Researcher: The target is a four helix bundle protein from Candidatus Falkowbacteria: MREERQQVNKKFMEQKEEKGHEKMIVWKSIEELDEIVREIPRKIPNHKHKMIDQLESSNDSTAANFVEGYYSGSLGEYIKFLKYSRRSCAEVFVRGRRVFNYGYIDKELFDRFEDRCIKTGYLIDQTRKSLEEKQARER

The starting design is a 72-residue minibinder: SRRRRRIIFNVYSLIFKALPKLRKIKKIGDEEEREREKRELIEELLEEAAKLGSEAKAEKKLKKFVAFILRS

Backbone model:
Amino acid sequence: MREERQQVNKKFMEQKEEKGHEKMIVWKSIEELDEIVREIPRKIPNHKHKMIDQLESSNDSTAANFVEGYYSGSLGEYIKFLKYSRRSCAEVFVRGRRVFNYGYIDKELFDRFEDRCIKTGYLIDQTRKSLEEKQARER
Amino acid sequence: SRRRRRIIFNVYSLIFKALPKLRKIKKIGDEEEREREKRELIEELLEEAAKLGSEAKAEKKLKKFVAFILRS
């Protein structure tokens, strides 16, 4: 009741601060997109190497650029990496749409993929915009 | 290949999960304790990364992050 309540309050505030960062929400969306993307290459004929590699590479770049920005150490670098991450996310959509247009994945899978691409792109953009507003306040 | 891509992605997942831990370590006032905690975090990362398998790009990125921890 006494010290336990204070420890619970401290842990709650630390968890709230960490869980309140938009970066955690964005990362979870990137993970969910990755889970959907992992289903797609299994349905592409193995000889379509470029189609597989381009889809997987753009998905990897979305995650990599987001993480690299997060620990970049400067606001300007963070914003730059978020722009790279957003561009990669747009490429994921283009590549997955091509796979669908070739008939390799059904509409159910493509709809889940499309929905997560749009949501992930939106979340990356909102994070970038928030940081750009912070940058403008700091000059 | 898909396996190499999996290793790279999972290494980035490990890095992202380590960042909150590093933030807490940086708040430790005692220098000796802080440096010990940094080394323990690095060891945990390397152990977990070893379970993922070997991939040159992933290893390069992990080494860059380890250097980042040490200079933090």

What is the site like?

Modeller: It is mostly helical. The target's Trp27, Ile30, Ala63, Ala64, Val67, Tyr70 and Tyr71 form a largely nonpolar surface, accompanied by acidic Asp34, Glu56, Asp60 and Glu68 and basic Arg38. All structures and effects on binding here are computed by a prediction model, not measured.

Researcher: What does the first trial, binder Arg5 to Ile, do?

Modeller: Arg5 sits in a loop against the target's Glu56 and Asp60. The substitution is predicted to weaken binding, so the starting design stays. The variant has no reliable placement, but a positive side chain probably suits those acids better than a hydrocarbon.

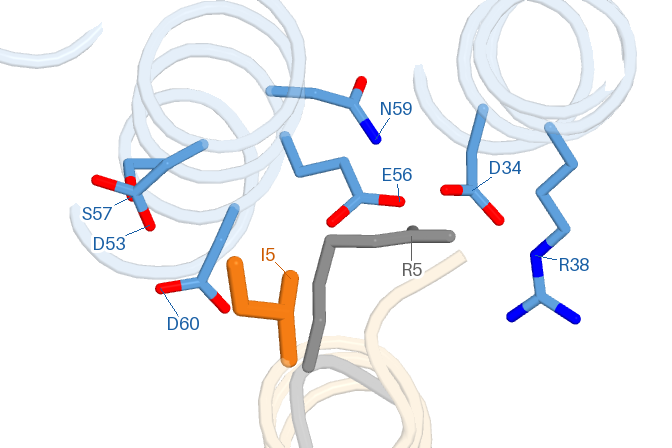
Binder Arg5 to Ile near target Glu56 and Asp60, with the old side chain gray, the new one orange and target residues blue. Each close-up shows one of several predicted models, with close polar atoms joined by dashes; the discussion ignores those that don't recur across predictions.

Researcher: And binder Tyr12 to Val?

Modeller: Tyr12, in helix 1, touches the target's Ala64, Val67 and Glu68, hydrogen bonding to the last. Predicted affinity increases greatly, making this the best design so far. Val12 lies against target Trp27, Ala63, Ala64 and Val67. Binder Ile8 and Ser13 gain contacts, though Lys61 loses its salt bridge to target Glu68. A smaller nonpolar residue seems to let the helix settle better, outweighing the lost polar bonds.

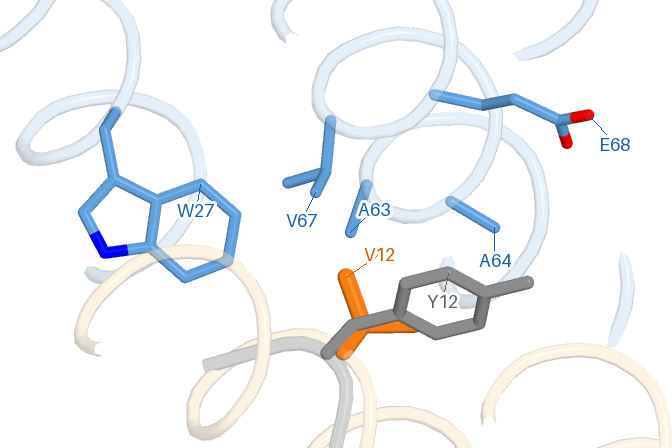
Binder Tyr12 to Val among target Trp27, Ala63, Ala64, Val67 and Glu68.

Researcher: With Val12 carried forward, what about Phe9 to His plus Leu19 to Gly?

Modeller: Both are in helix 1. Phe9 rests on target Trp27, Ile30, Asp34 and Ala63, and Leu19 on target Tyr70 and Tyr71. This is expected to be a much weaker binder, and its position is uncertain. Histidine is more polar, while glycine removes a side chain and can loosen a helix. Either could be responsible.

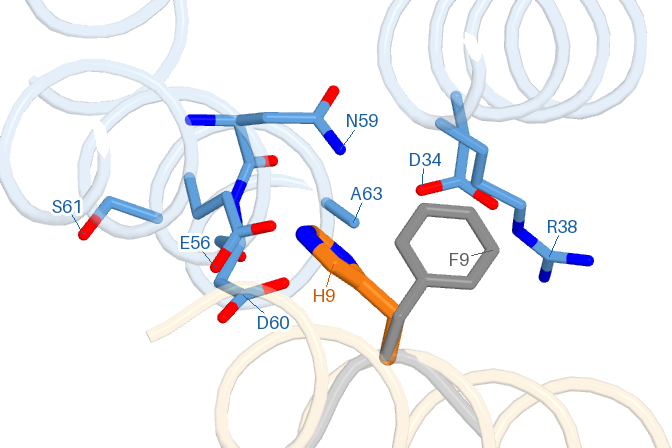
Binder Phe9 to His, overlaid on the earlier pose, near target Asp34 and Ala63.

Researcher: How do Arg2 to Gln and Arg5 to Lys fare in the binder's loop?

Modeller: Both arginines touch target Glu56, and Arg2 also meets target Ile52. The pair is predicted to destabilize the complex markedly. Lys5 still reaches Glu56, but Gln2 only grazes it and target Pro41. Losing a positive charge near an acid may matter, though the two effects cannot be separated.

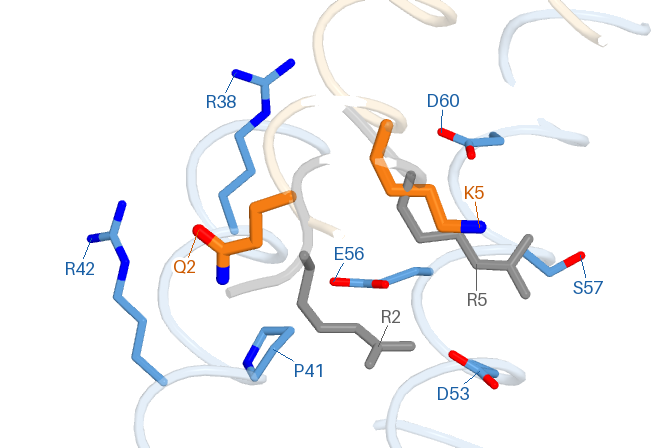
Binder Arg2 to Gln and Arg5 to Lys near target Pro41, Glu56 and Asp60.

Researcher: What about binder Ile15 to Met with Arg23 to Val?

Modeller: In helix 1, Ile15 contacts target Val67 and Tyr71. Arg23 hydrogen bonds to target Tyr70, while lying near the target's similarly charged Lys23. Predicted affinity decreases sharply. Met15 keeps the same partners, whereas Val23 makes no lasting contact, and binder Lys64 loses its packing against target Glu68. The missing hydrogen bond may cost more than relieving the repulsion gains, though Met15 could contribute.

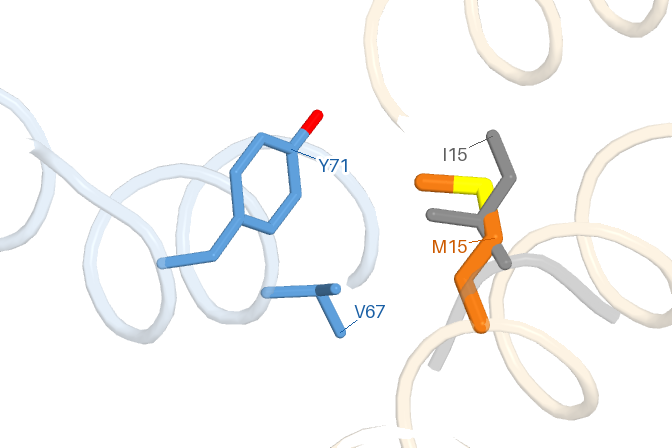
Binder Ile15 to Met beside target Val67 and Tyr71.

Researcher: In the binder's helix 3, what comes of Lys64 to Gly and Phe65 to Leu?

Modeller: Lys64 forms a salt bridge with target Glu68, and Phe65 leans on target Tyr71. The variant is far inferior by the score, and no dependable arrangement emerges. Removing the charge, removing the ring or making the helix more flexible could each play a part.

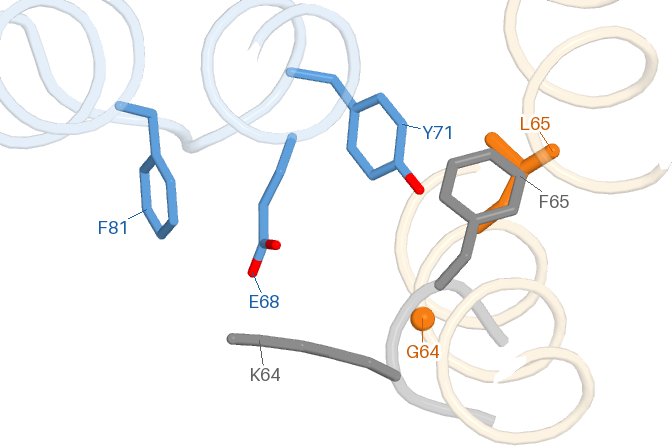
Binder Lys64 to Gly and Phe65 to Leu near target Glu68, Tyr71 and Phe81.

Researcher: And binder Arg23 to Leu alone?

Modeller: This replaces the arginine bonded to target Tyr70, near target Lys23. It is predicted to weaken binding severely, leaving the binder without a clear placement. Here the loss belongs to position 23, which suggests that arginine's reach and hydrogen bonding matter despite the nearby positive charge.

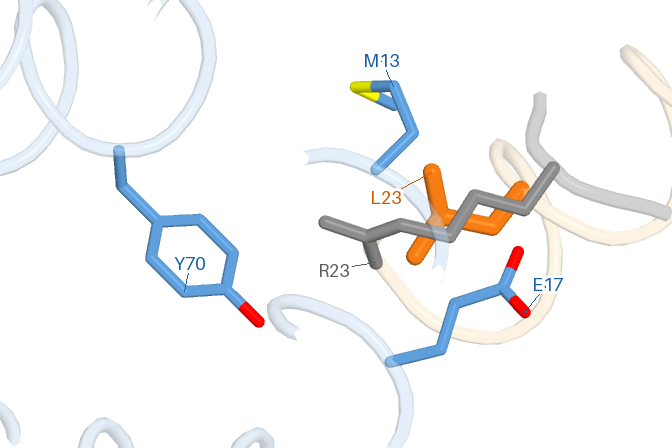
Binder Arg23 to Leu with target Met13, Glu17 and Tyr70.

Researcher: What happens with binder Phe9 to Ile and Phe16 to Tyr?

Modeller: Phe9 covers the patch around target Ile30 and Ala63. Phe16, also in helix 1, meets target Trp27, Val67 and Tyr70. A much weaker binder is expected, with no trustworthy contacts to inspect. Isoleucine may fill the first patch poorly, or tyrosine's hydroxyl may be awkward to bury in the second.

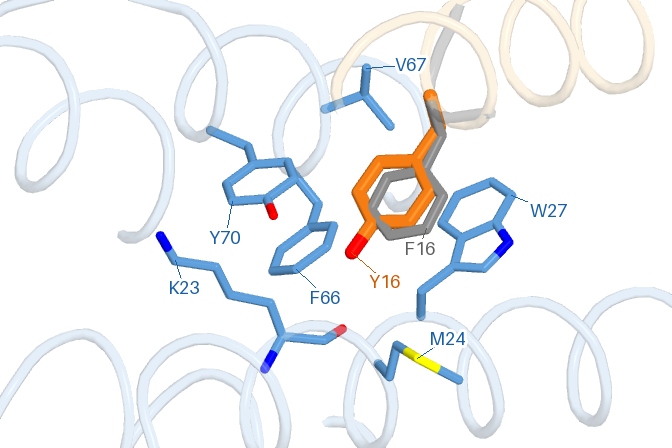
Binder Phe16 to Tyr, overlaid on the earlier pose, among target Trp27, Val67 and Tyr70.

Researcher: How about binder Arg23 to Met together with Phe65 to Met?

Modeller: The old residues engage target Tyr70 and Tyr71, respectively. Predicted affinity decreases greatly. Met23 now touches target Tyr71, and Met65 moves onto target Val67 and Glu68. Binder Phe68 and Ile69 gain contacts, but Ile15 loses its hold on target Val67 and Tyr71. The new packing apparently fails to replace what it displaces.

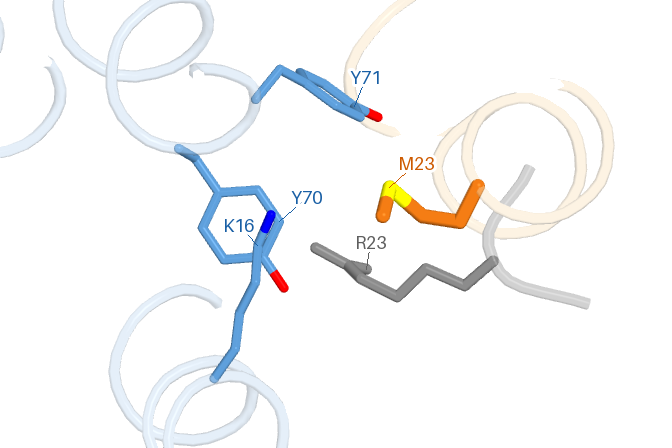
Binder Arg23 to Met near target Lys16, Tyr70 and Tyr71.

Researcher: What does binder Phe16 to Asp do?

Modeller: It replaces the ring lying against target Trp27, Val67 and Tyr70. This is predicted to destabilize the complex strongly, and the binding geometry is unresolved. Aspartate probably leaves a gap and brings a charge into nonpolar surroundings, where shedding its water is costly.

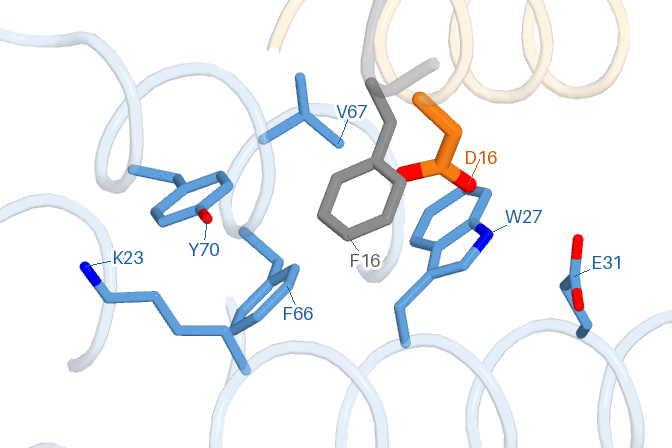
Binder Phe16 to Asp, overlaid on the earlier pose, near target Trp27, Val67 and Tyr70.

Researcher: And binder Asn10 to Asp with Phe68 to His?

Modeller: Asn10, in helix 1, only brushes target Arg38, while Phe68, in helix 3, sits against target Tyr71. The pair is predicted to strengthen binding, and both join Val12 in the best design so far. Asp10 forms a salt bridge with Arg38. His68 stays against Tyr71 and adds a hydrogen bond to its backbone. Either new polar interaction could explain the gain.

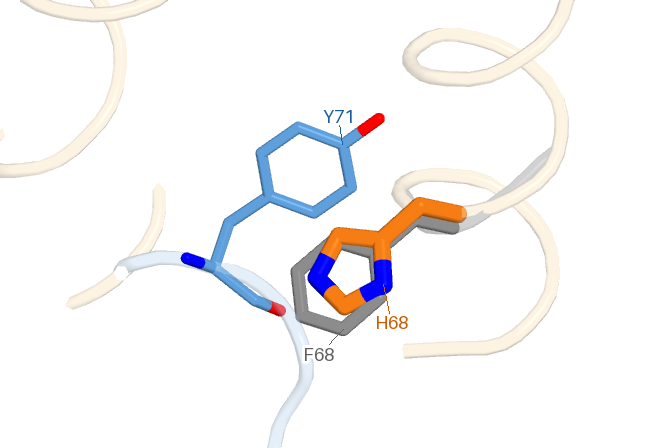
Binder Phe68 to His beside target Tyr71.

Researcher: From that design, what about Arg6 to Gly and His68 to Val?

Modeller: Arg6, in the loop, makes a salt bridge with target Asp60 but also lies against the target's positive Arg38. His68 has the Tyr71 contacts just described. Predicted affinity is about unchanged, so neither substitution is kept. The binder shifts, with Gly6 scarcely reaching Arg38 and Val68 still touching Tyr71. Reduced repulsion might offset the lost bonds, though the shift complicates that reading.

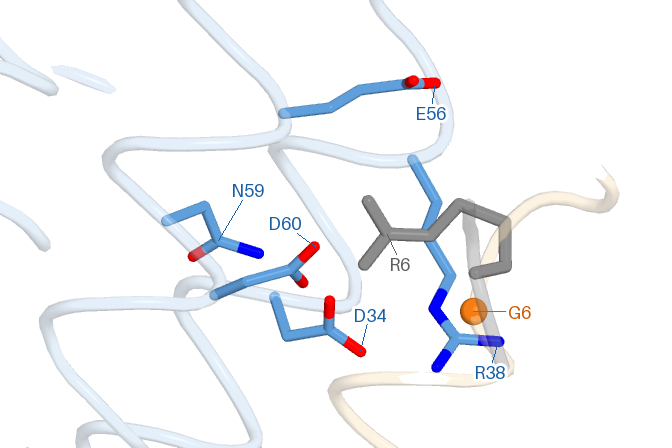
Binder Arg6 to Gly near target Arg38 and Asp60.

Researcher: What follows from binder Val12 to Lys and Phe65 to Val?

Modeller: Val12 nestles among target Trp27, Ala63, Ala64 and Val67, and Phe65 meets target Tyr71. By the score, the result is far inferior, and it cannot be placed with confidence. A charge is likely unwelcome in that nonpolar patch, and valine may be too short to replace the ring.

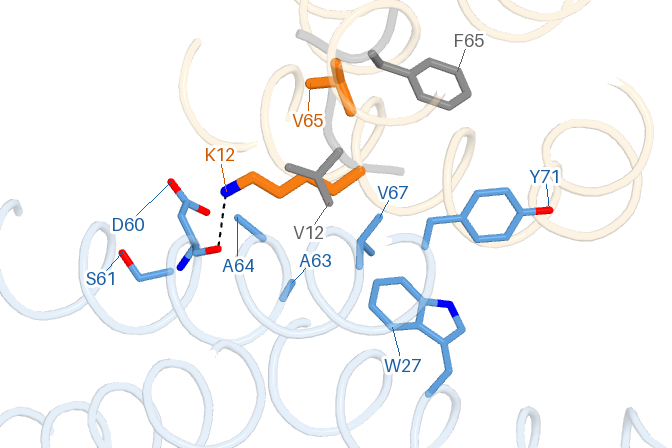
Binder Val12 to Lys and Phe65 to Val with target Trp27, Ala63, Val67 and Tyr71.

Researcher: And binder Ile8 to Leu?

Modeller: Ile8, in helix 1, touches target Asp60. The variant is expected to bind about equally well, and Ile8 stays. Leu8 keeps that contact, while binder Lys61 trades its contact with target Ala64 for a salt bridge to target Glu68. Position 8 seems indifferent to this change in branching.

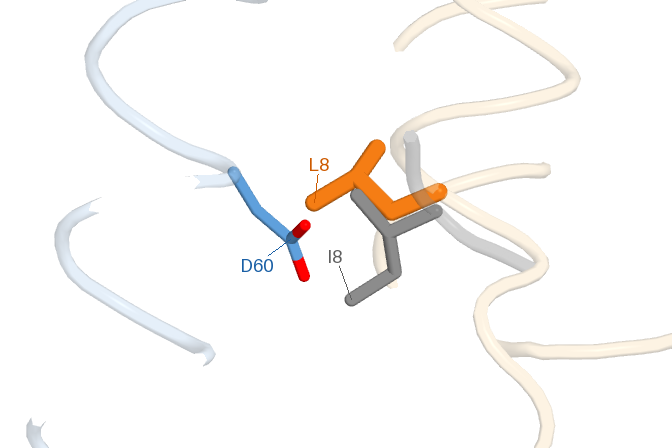
Binder Ile8 to Leu beside target Asp60.

Researcher: How do binder Phe16 to Leu and Phe65 to His turn out?

Modeller: Phe16 at this stage contacts target Met24, Trp27, Val67 and Tyr70, and Phe65 still meets target Tyr71. Together the substitutions are predicted to weaken binding greatly, with no convincing fit. Leucine keeps the nonpolar character and histidine keeps a ring, but one or both sites may need phenylalanine's combination of the two.

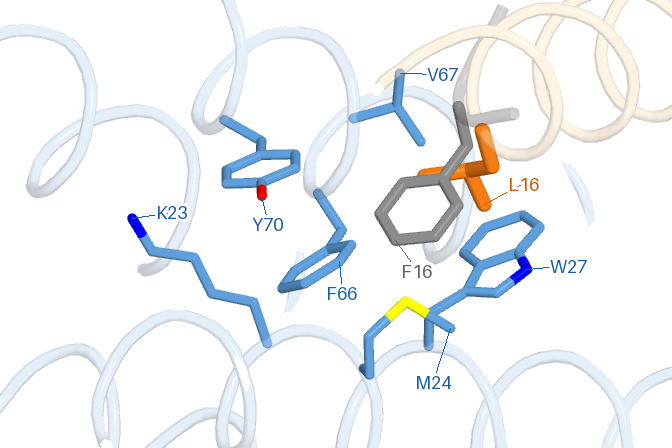
Binder Phe16 to Leu, overlaid on the earlier pose, among target Met24, Trp27, Val67 and Tyr70.

Researcher: What about binder Val12 to Leu with Leu19 to Ala?

Modeller: Val12 touches target Trp27, Ala63, Ala64 and Val67, and Leu19 touches target Tyr70 and Tyr71. Predicted affinity increases, and this becomes the best design so far. Both new residues keep those partners. Elsewhere, binder Arg23 gains a hydrogen bond to the backbone of target Tyr70, and binder Arg2 and Phe9 reach target Asn46 and Asn59, respectively. Binder Phe9 and Ser13 leave target Trp27, and Asp10 loses its salt bridge. Enlarging one side chain while shrinking another may seat the helix better, but neither can be credited alone.

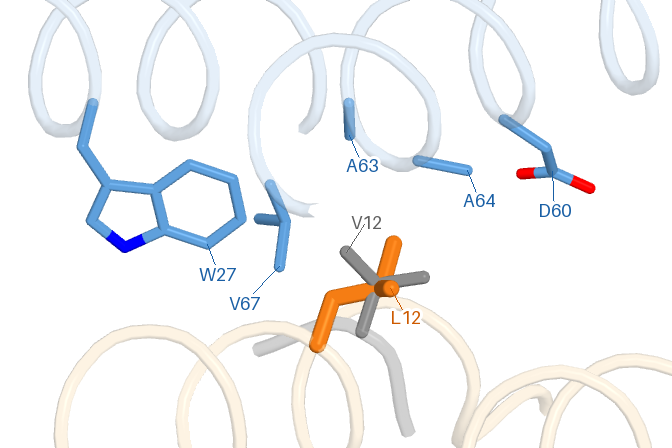
Binder Val12 to Leu among target Trp27, Ala63, Ala64 and Val67.

Researcher: With those carried forward, what does Phe65 to Gly do?

Modeller: It removes the binder ring resting on target Tyr71. The variant is expected to be a far weaker binder, and its placement is unclear. This isolates position 65, where the likely cost is lost aromatic packing, perhaps compounded by a less stable helix.

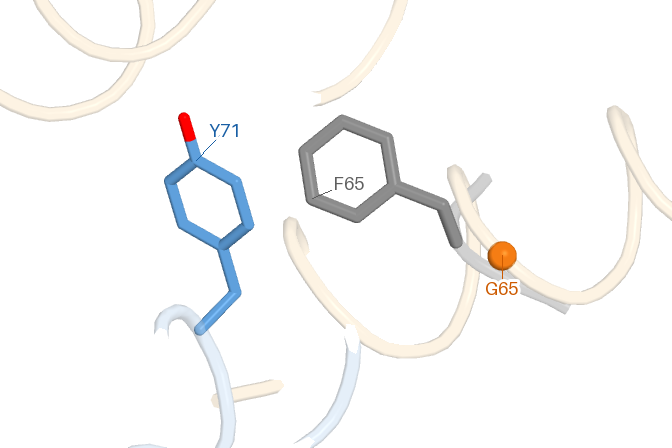
Binder Phe65 to Gly beside target Tyr71.

Researcher: Which design is best overall?

Modeller: The one carrying Asn10 to Asp, Tyr12 to Leu, Leu19 to Ala and Phe68 to His. Its interface is confidently modelled, and it is expected to be a much stronger binder than the start. Its sequence is: SRRRRRIIFDVLSLIFKAAPKLRKIKKIGDEEEREREKRELIEELLEEAAKLGSEAKAEKKLKKFVAHILRS

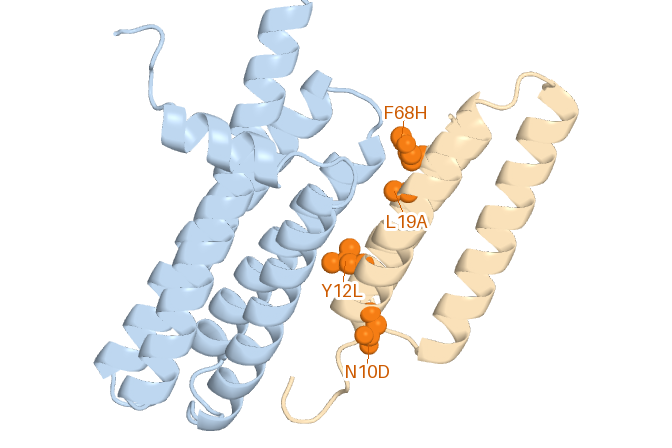
The final complex, with the target pale blue, the binder pale orange and side chains that differ from the start as orange spheres.

Researcher: What does this target want from a binder?

Modeller: The predictions favor a nonpolar face on helix 1. Position 12 suits an aliphatic residue, Val or Leu, against target Trp27, Ala63, Ala64 and Val67. Binder Phe16 supplies a nonpolar ring against target Trp27 and Tyr70, and Phe65 supplies another from helix 3 against target Tyr71. Binder Phe9 and Ile15 extend this face, though neither is changed alone, and Ala suffices at 19 alongside Leu12.

Around that core, they favor binder Arg23 hydrogen bonding to target Tyr70, and arginines at 2 and 5 in the loop near the target's acidic patch. The best design also pairs its Arg6 and Lys57 with target Asp60, Lys64 with target Glu68, and His68 with the backbone of target Tyr71, although their separate worth is unknown.

The clearest things to avoid in the binder, by these predictions, are bulky Tyr at 12, Asp at 16, Gly at 65, and nonpolar replacements for Arg5 or Arg23.